Side-chain replacements in a minibinder against integration host factor subunit beta

The target, integration host factor subunit beta from an unclassified Candidatus Accumulibacter: MTMTMKTNDLIDLTTRITGIPEVFVRDAIETALLVIIDALAEDETVKLRGLGKFSVRRRLPMLGVIPGGELECSIKGPRVPHFSGAEKLQAELNLRRGG

The starting binder, 94 residues long: HKRTRTMYRVYMKQSEKNAAYLREALEPGASAEKRRNAIEMAERYLPGFERLIAALKEAAGESGGEDRESFERAVREAEERQRLFQRLLARLRA

Structure prediction before any mutation:
């Protein structure tokens, strides 16, 4: 069974830890996510200390065929999000904390 | 003025969800706790409109042409949303 933390789970856990009413935790977290999305949509890099860096990259160009059978070589690939984990995060993952 | 545009787009989008929350708190079945939280949310959100509008006006004054028109339009839209929140808060307090 694969466990996945969804946005609502993150909000709920944060609410329980902080003791702040759920609606305010939800507003803050959703707003932060929208800021990240907006920055990435504008080709800005988002670096979060201790976690990592979000950026936008293009996948490899794809070749296309036009009517008439000729190969067209300059179809650009889609923009995709990319995440690169911070050095501190990688160290944390490998320490195997006893919880 | 990239940060100002981000603030505008995000604030306007999130305020739609927050307005929905305020309207739900005005419904006859809403709990007293939800109403109190809604009042607090509106009270926190209104100063944010003031900050957003001030930033948009500053950006408009520092811009020309289409950029200026874009910021001026954003001011009008933010002011309209601010008035909506003012009305909802007044109803919650009534």
């Amino acid at each position: 069974m694969t466990m996945t933390m969804k946005t609502n789970d993150l909000i709920d856990l944060t609410t329980r830890i902080t003791g702040i009413p759920e609606v305010f935790v939800r507003d803050a977290i959703e707003t932060a996510l929208l800021v990240i999305i907006d920055a990435l949509a504008e080709d800005e890099t988002v670096k979060l200390r201790g976690l990592g860096k979000f950026s936008v990259r293009r996948r490899l160009p794809m070749l296309g065929v036009i009517p008439g059978g000729e190969l067209e070589c300059s179809i650009k690939g889609p923009r995709v999000p990319h995440f690169s984990g911070a050095e501190k995060l990688q160290a944390e993952l490998n320490l195997r904390r006893g919880g | 003025h990239k940060r100002t545009r981000t603030m505008y787009r995000v604030y306007m989008k999130q305020s739609e969800k927050n307005a929905a929350y305020l309207r739900e708190a005005l419904e006859p079945g809403a709990s007293a706790e939800k109403r109190r939280n809604a009042i607090e949310m509106a009270e926190r959100y209104l100063p944010g409109f003031e900050r957003l509008i001030a930033a948009l006006k500053e950006a408009a004054g520092e811009s020309g042409g289409e950029d200026r028109e874009s910021f001026e339009r954003a001011v009008r839209e933010a002011e309209e949303r601010q008035r909506l929140f003012q009305r909802l808060l007044a109803r919650l307090r009534a």

The site was a mostly helical stretch of the target. V23 and F24 made a hydrophobic patch at one end, near P21. Then came the acidic D27 and E30, the nonpolar L34 and V35, and an acidic cluster of D38, E42 and the loop residue E44. The binder laid its first helix along this stretch, while its second helix reached V23 and F24. Every structure and binding outcome here was computed, and none was measured. Each mutant was built on the parent, meaning the best design so far, and compared with it.

The R9K+Y21G+R44M mutant looked, in the prediction, like a far worse binder than the parent. In the parent's first helix, R9 had formed salt bridges with the target's D38 and E42, and Y21 had rested on its V23. From the second helix, R44 had lain against the target's F24. The mutant could not be placed reliably, and with both ends of the interface altered, no single replacement could be blamed.

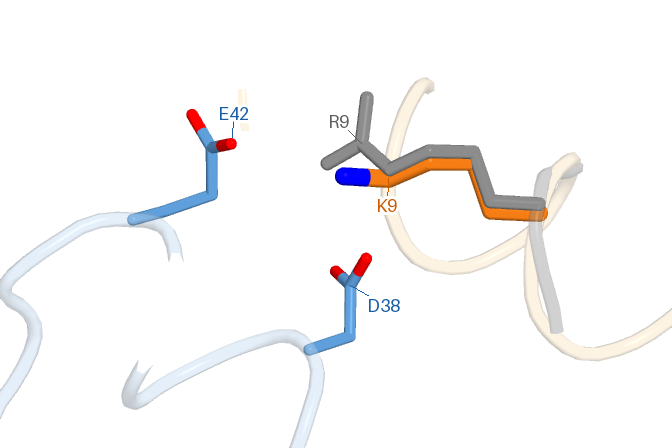
R9K near target D38 and E42, overlaid on the parent's pose, with the old side chain gray, the new one orange and target residues blue. Here and below, any dashes link polar atoms that lie close in one sampled model; the description keeps to bonds found in a majority of the models.

The binder bearing K2E+R9W+Q14M was predicted to hold the target much less well than the parent. On its first helix, K2 had hydrogen-bonded to the backbone of target E42, and Q14 to target D27 and E30. No dependable pose emerged. Putting an acid beside E42 while removing the R9 salt bridges and the polar amide at 14 probably suited this acidic surface badly.

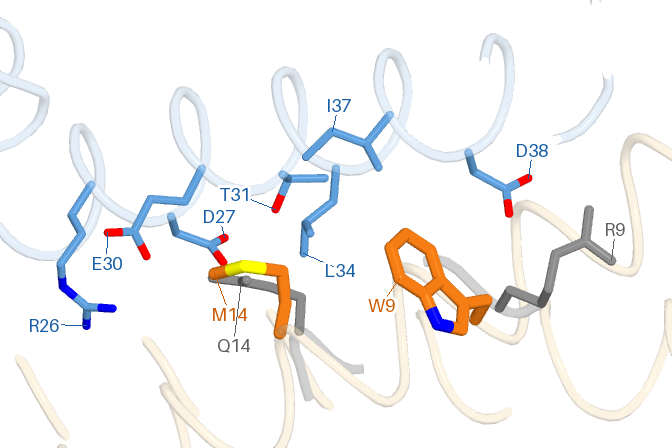
Q14M and R9W, with target residues including D27, E30, L34 and D38.

With R3E+Y45F, computed affinity fell steeply. R3, near the start of the first helix, had paired with target E44, while Y45 on the second helix had only grazed target D27. The mutant had no trustworthy pose. Turning an ion pair into a pair of like charges seemed the likelier cause, although the loss of the tyrosine hydroxyl was not tested separately.

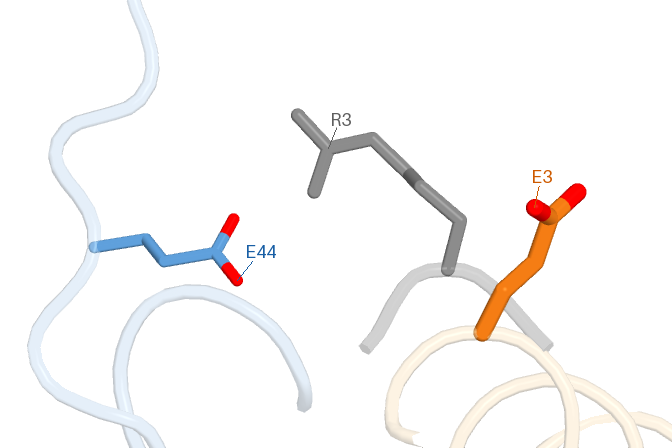
R3E beside target E44.

For R3A+E40D, the prediction flagged a large loss of affinity. Alanine removed the partner of target E44 without adding a repulsion, and aspartate shortened a second-helix side chain that had leaned on target F24. The placement was again too uncertain to give new contacts.

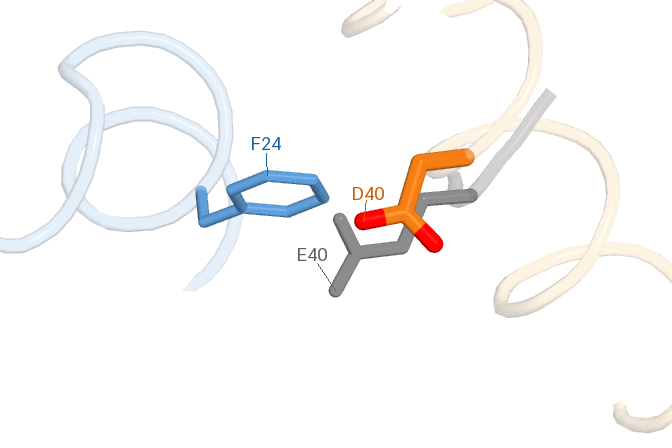
E40D beside target F24.

The Q14Y mutant was modelled as a much poorer binder than the parent. This replacement alone was enough to leave the complex without a credible pose. A bulky, rigid ring presumably could not reproduce the glutamine's hydrogen bonds to target D27 and E30 in the middle of the interface.

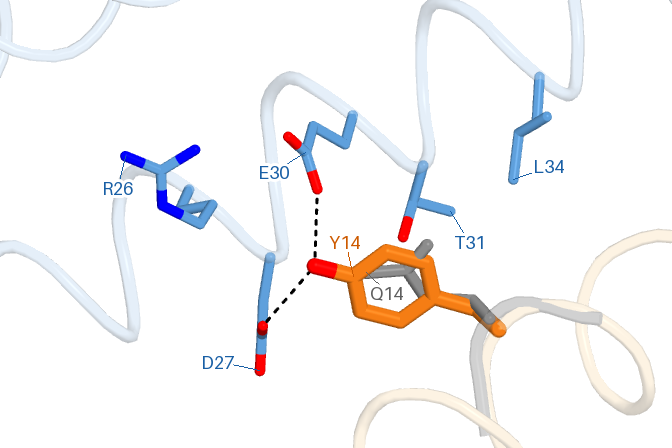
Q14Y among target R26, D27, E30, T31 and L34.

The binder carrying Q14R was expected to stick better than the parent. Where glutamine had made hydrogen bonds, arginine formed salt bridges with target D27 and E30. It also hydrogen-bonded to T31 and packed along E30, T31 and L34, and the binder's Y45 now hydrogen-bonded to D27 and lay against it. A long, flexible side chain with a positive tip apparently suited a spot where acids bordered nonpolar surface. This mutant became the parent.

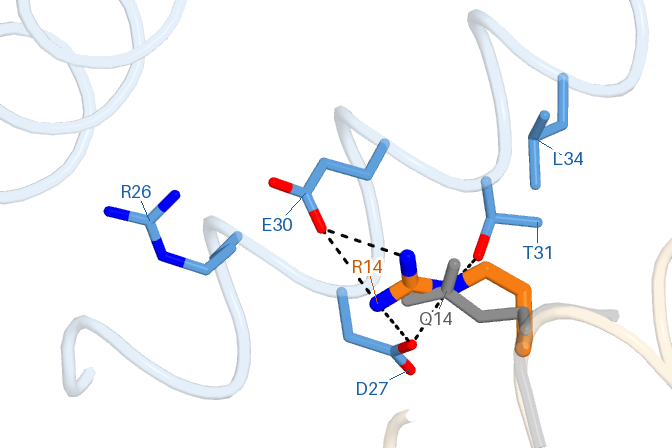
Q14R with target R26, D27, E30, T31 and L34.

On making Y11H+N37L, predicted affinity held about steady. Neither tyrosine nor histidine at binder position 11, in the first helix, kept up a contact with the target. On the second helix, N37 had touched target V23 and F24, whereas leucine touched P21 instead. The binder's K17 lost its salt bridge to target E30, and Y45 let go of D27, at no evident net cost. The parent was kept.

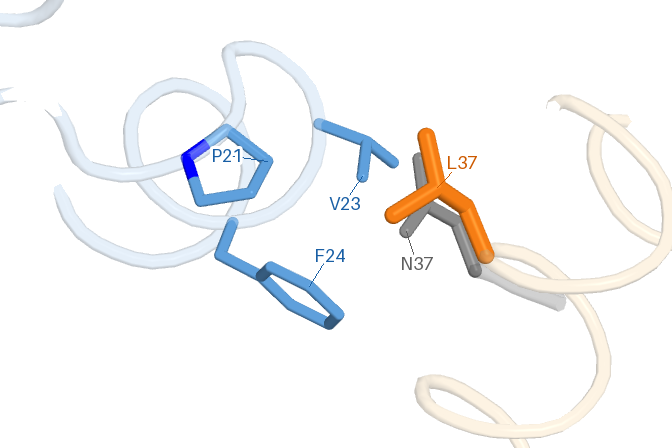
N37L near target P21, V23 and F24.

R9E was flagged as a possible loss of affinity. The salt bridges to target D38 and E42 disappeared, leaving a glutamate that scarcely reached D38, and the binder's K17 also parted from target E30. As a lone replacement, it gave direct evidence that the acidic cluster preferred arginine here to another acid.

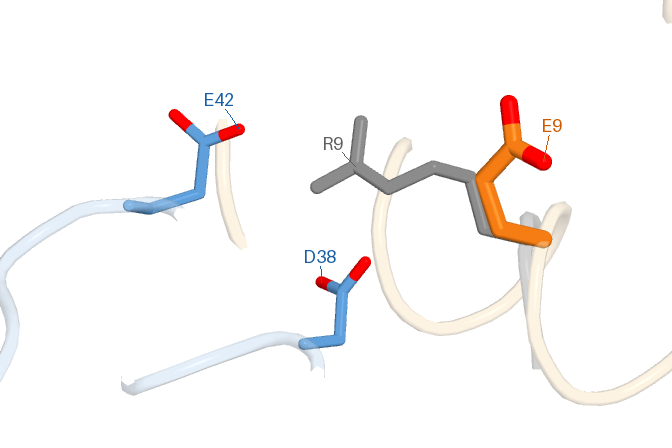
R9E with target D38 and E42.

The R9S+E40I mutant came out as a weaker predicted binder than the parent. Serine only brushed target D38 and was too short to stand in for arginine. Isoleucine at 40 still lay on target F24, although the binder's N37 slipped off V23. The missing salt bridges were the simplest explanation.

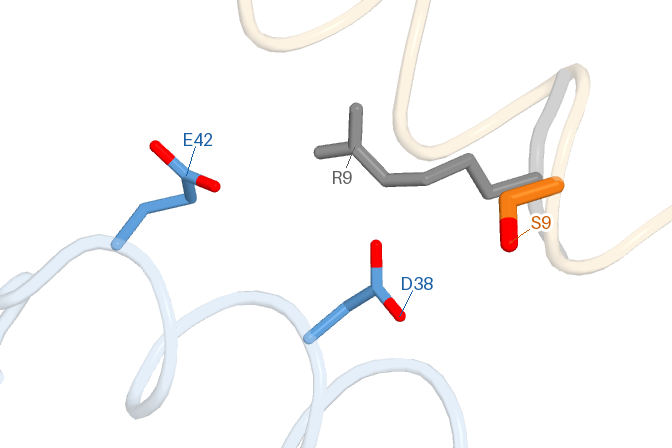
R9S with target D38 and E42.

The binder bearing R9A+E40K was also computed to hold the target less well than the parent. Alanine hardly touched target D38, lysine kept the contact with F24, and the binder's N37 again left V23. Position 40 thus reached the ring with acidic, nonpolar or basic side chains, but neither new one made up for the change at 9.

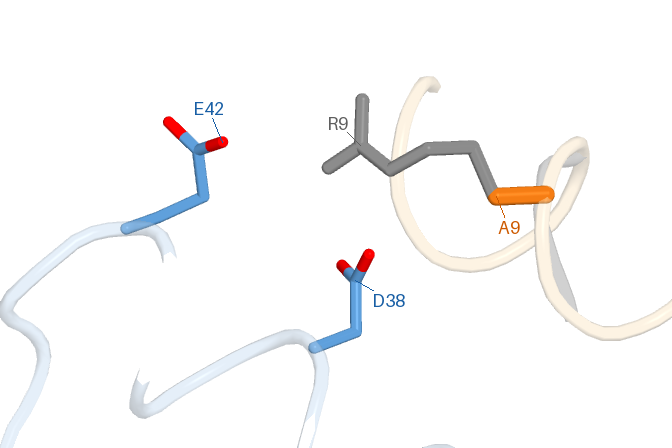
R9A with target D38 and E42.

With R9W alone, predicted affinity dropped sharply. Tryptophan packed against target L34 and D38 in place of the salt bridges, and the pose shifted. Further along the binder's first helix, K13 lost its packing on target L34 and K17 its pairing with E30. The ring seemed to have found its own contacts at the expense of the helix's seating.

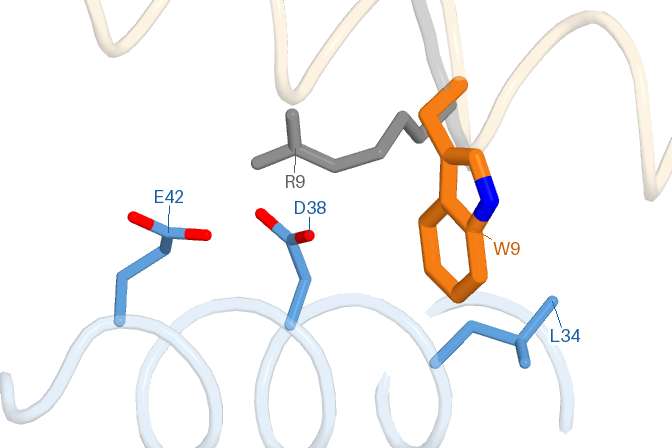
R9W with target L34, D38 and E42.

For R9T+K17L, the calculation pointed to a severe loss of affinity. Threonine made only a glancing contact with target D38, and leucine had no lasting contact where lysine had paired with target E30. Removing positive charge at two points along the helix may explain why this fared worse than the serine and alanine mutants.

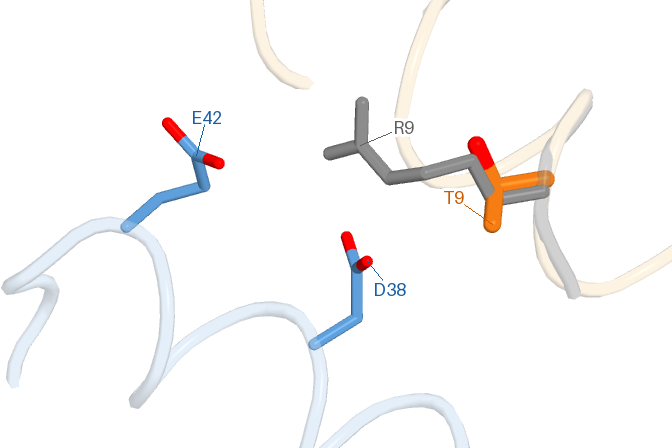
R9T with target D38 and E42.

The R9M+Y21D mutant looked far worse than the parent in predicted binding. Methionine had much of arginine's length but no charge to offer target D38 and E42, and aspartate put a charge where a ring had covered target V23. No reliable pose was found, and either change could have contributed.

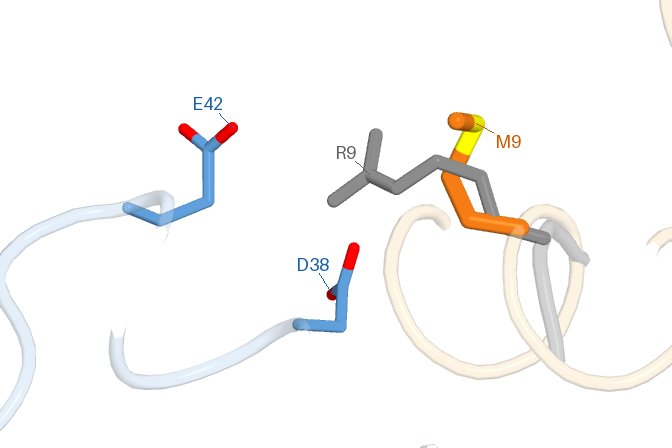
R9M with target D38 and E42.

The binder carrying R14Q+N18A+E40M was predicted to stick about as well as the parent. The restored glutamine gave up the salt bridges to target D27 and E30 but kept the hydrogen bond to T31 and the packing on T31 and L34. Alanine lost the bond that first-helix N18 had made to D27, while methionine stayed on F24. Given the earlier gain from Q14R, the other replacements may have compensated, but the contacts did not show how. The parent stayed.

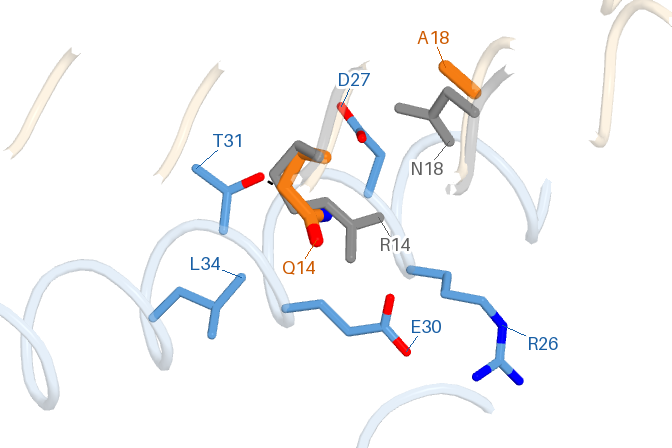
R14Q and N18A with target R26, D27, E30, T31 and L34.

When the binder took R14I+M41Q, its computed affinity fell a long way. Isoleucine could supply none of arginine's polar bonds to target D27, E30 and T31, and glutamine made a second-helix contact with target F24 more polar. The pose could not be trusted. The two effects were inseparable, though every mutant with a largely hydrophobic residue at 14 had fared badly.

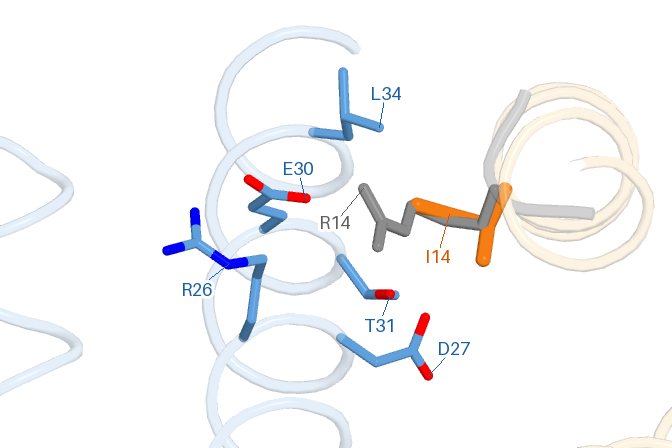
R14I among target R26, D27, E30, T31 and L34.

For Y11H+P47A, the prediction flagged a large gain in affinity. Neither binder position had a persistent contact with the target before or after, so the contacts did not explain it. Proline lacks the backbone NH that a helix uses for hydrogen bonding, and alanine at 47 may have steadied the second helix. Y11H had brought no gain alongside N37L, but neither replacement was tried alone. Both went into the new parent.

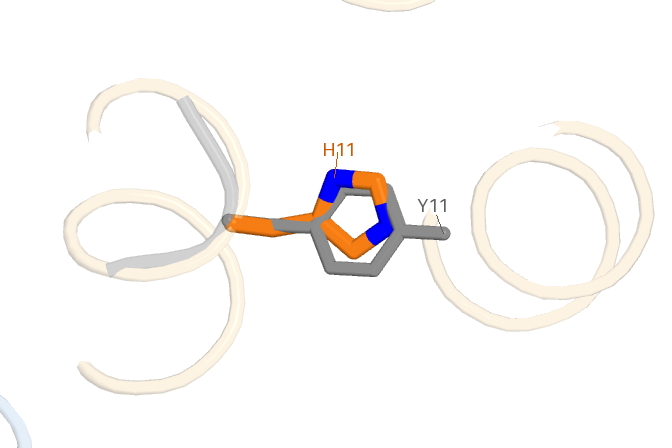
Y11H on the binder, with no target residue near enough to be drawn.

The M7F+N37H+Y45R mutant was modelled as a better binder than the parent. Histidine at 37 kept the contacts with target V23 and F24 and added P21, and arginine at 45 turned a hydrogen bond with target D27 into a salt bridge. Position 7, in the first helix, made no sustained contact as either residue. The binder's R9 gained packing on target E42, and V10 on D38, while K17 lost E30, M41 lost V23 and R44 lost F24. Wider cover of the hydrophobic patch and another charge at D27 were both plausible reasons for the gain. All three replacements were carried forward.

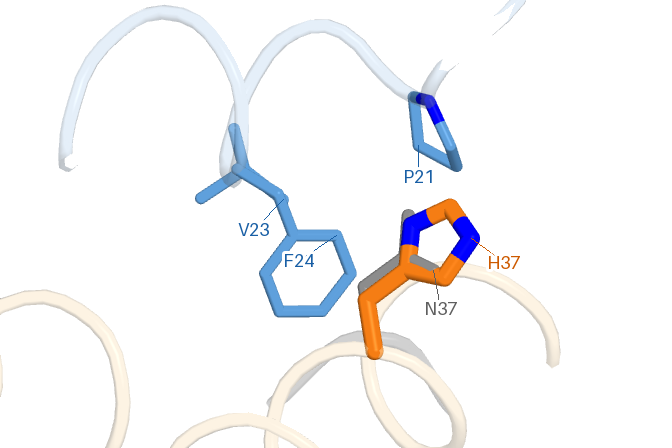
N37H with target P21, V23 and F24.

The binder bearing N18A+E40D was expected to hold the target about as well as the parent. Alanine gave up the hydrogen bond to target D27, which may have mattered little with arginines nearby. Aspartate still touched target F24, and the binder's M41 gained a contact there. This tolerance of E40D suggested that R3A had caused the earlier loss with R3A+E40D, though the parents differed. The mutant was not adopted.

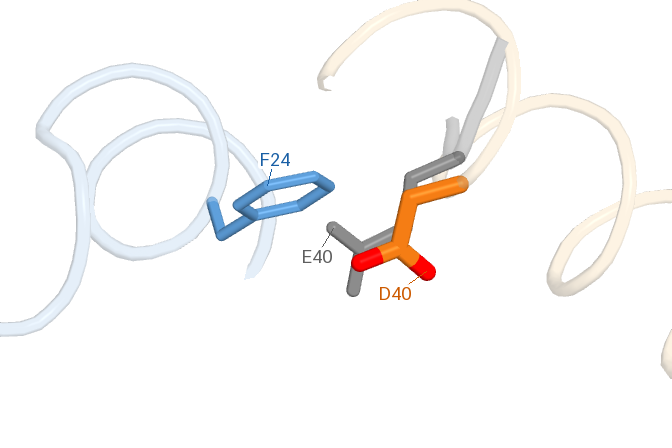
E40D next to target F24.

With K2Y+R3Y, predicted affinity fell heavily. K2 had bonded to the backbone of target E42 and packed on that residue, and R3 had paired with E44, but neither tyrosine held a contact. The binder's R9 also lost its salt bridge to E42. The basic start of the helix appeared to secure this end of the interface in a way that aromatic rings could not.

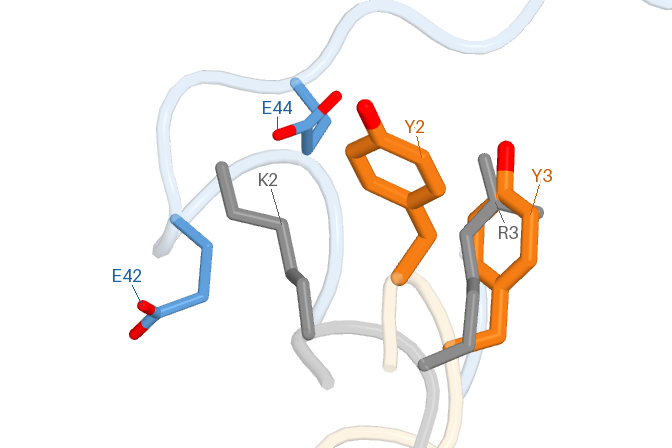
K2Y and R3Y with target E42 and E44.

The best design overall carried M7F+Y11H+Q14R+N37H+Y45R+P47A. It had a confidently modelled interface and was predicted to bind far better than the starting binder.

Its sequence: HKRTRTFYRVHMKRSEKNAAYLREALEPGASAEKRRHAIEMAERRLAGFERLIAALKEAAGESGGEDRESFERAVREAEERQRLFQRLLARLRA

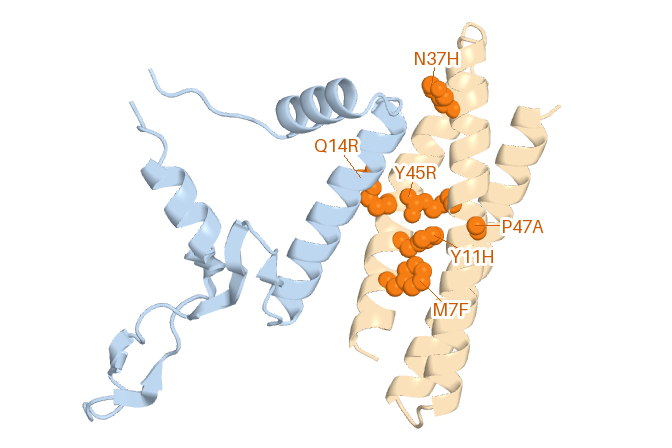
The whole final complex, with the target pale blue, the binder pale orange and the side chains that differ from the start as orange spheres.

The predictions favored a binder that ran long, positive side chains along the target's acidic stripe. Binder K2 and R3 met target E42 and E44, R9 bridged D38 and E42, R14 spanned D27 and E30 while bonding to T31, and R45 also paired with D27. The evidence was cleanest at 9 and 14, where single replacements were made. Every mutant that gave up R9 or R3 lost predicted affinity, whereas glutamine at 14 was tolerated in one combination. The binder's K17 and N18 contacts looked more dispensable.

Around these charges, the favored design had binder T6 hydrogen-bonded to target D38, V10 against L34 and V35, and K13 against L34. Y21 and H37 covered the hydrophobic end, and position 40 touched F24 with many kinds of side chain. Changes away from the contact surface also deserved attention, since the large gain came with H11 and A47. The predictions argued against acids facing the target's acidic cluster, uncharged replacements at 2, 3 or 9, and aromatic or hydrophobic side chains at 14.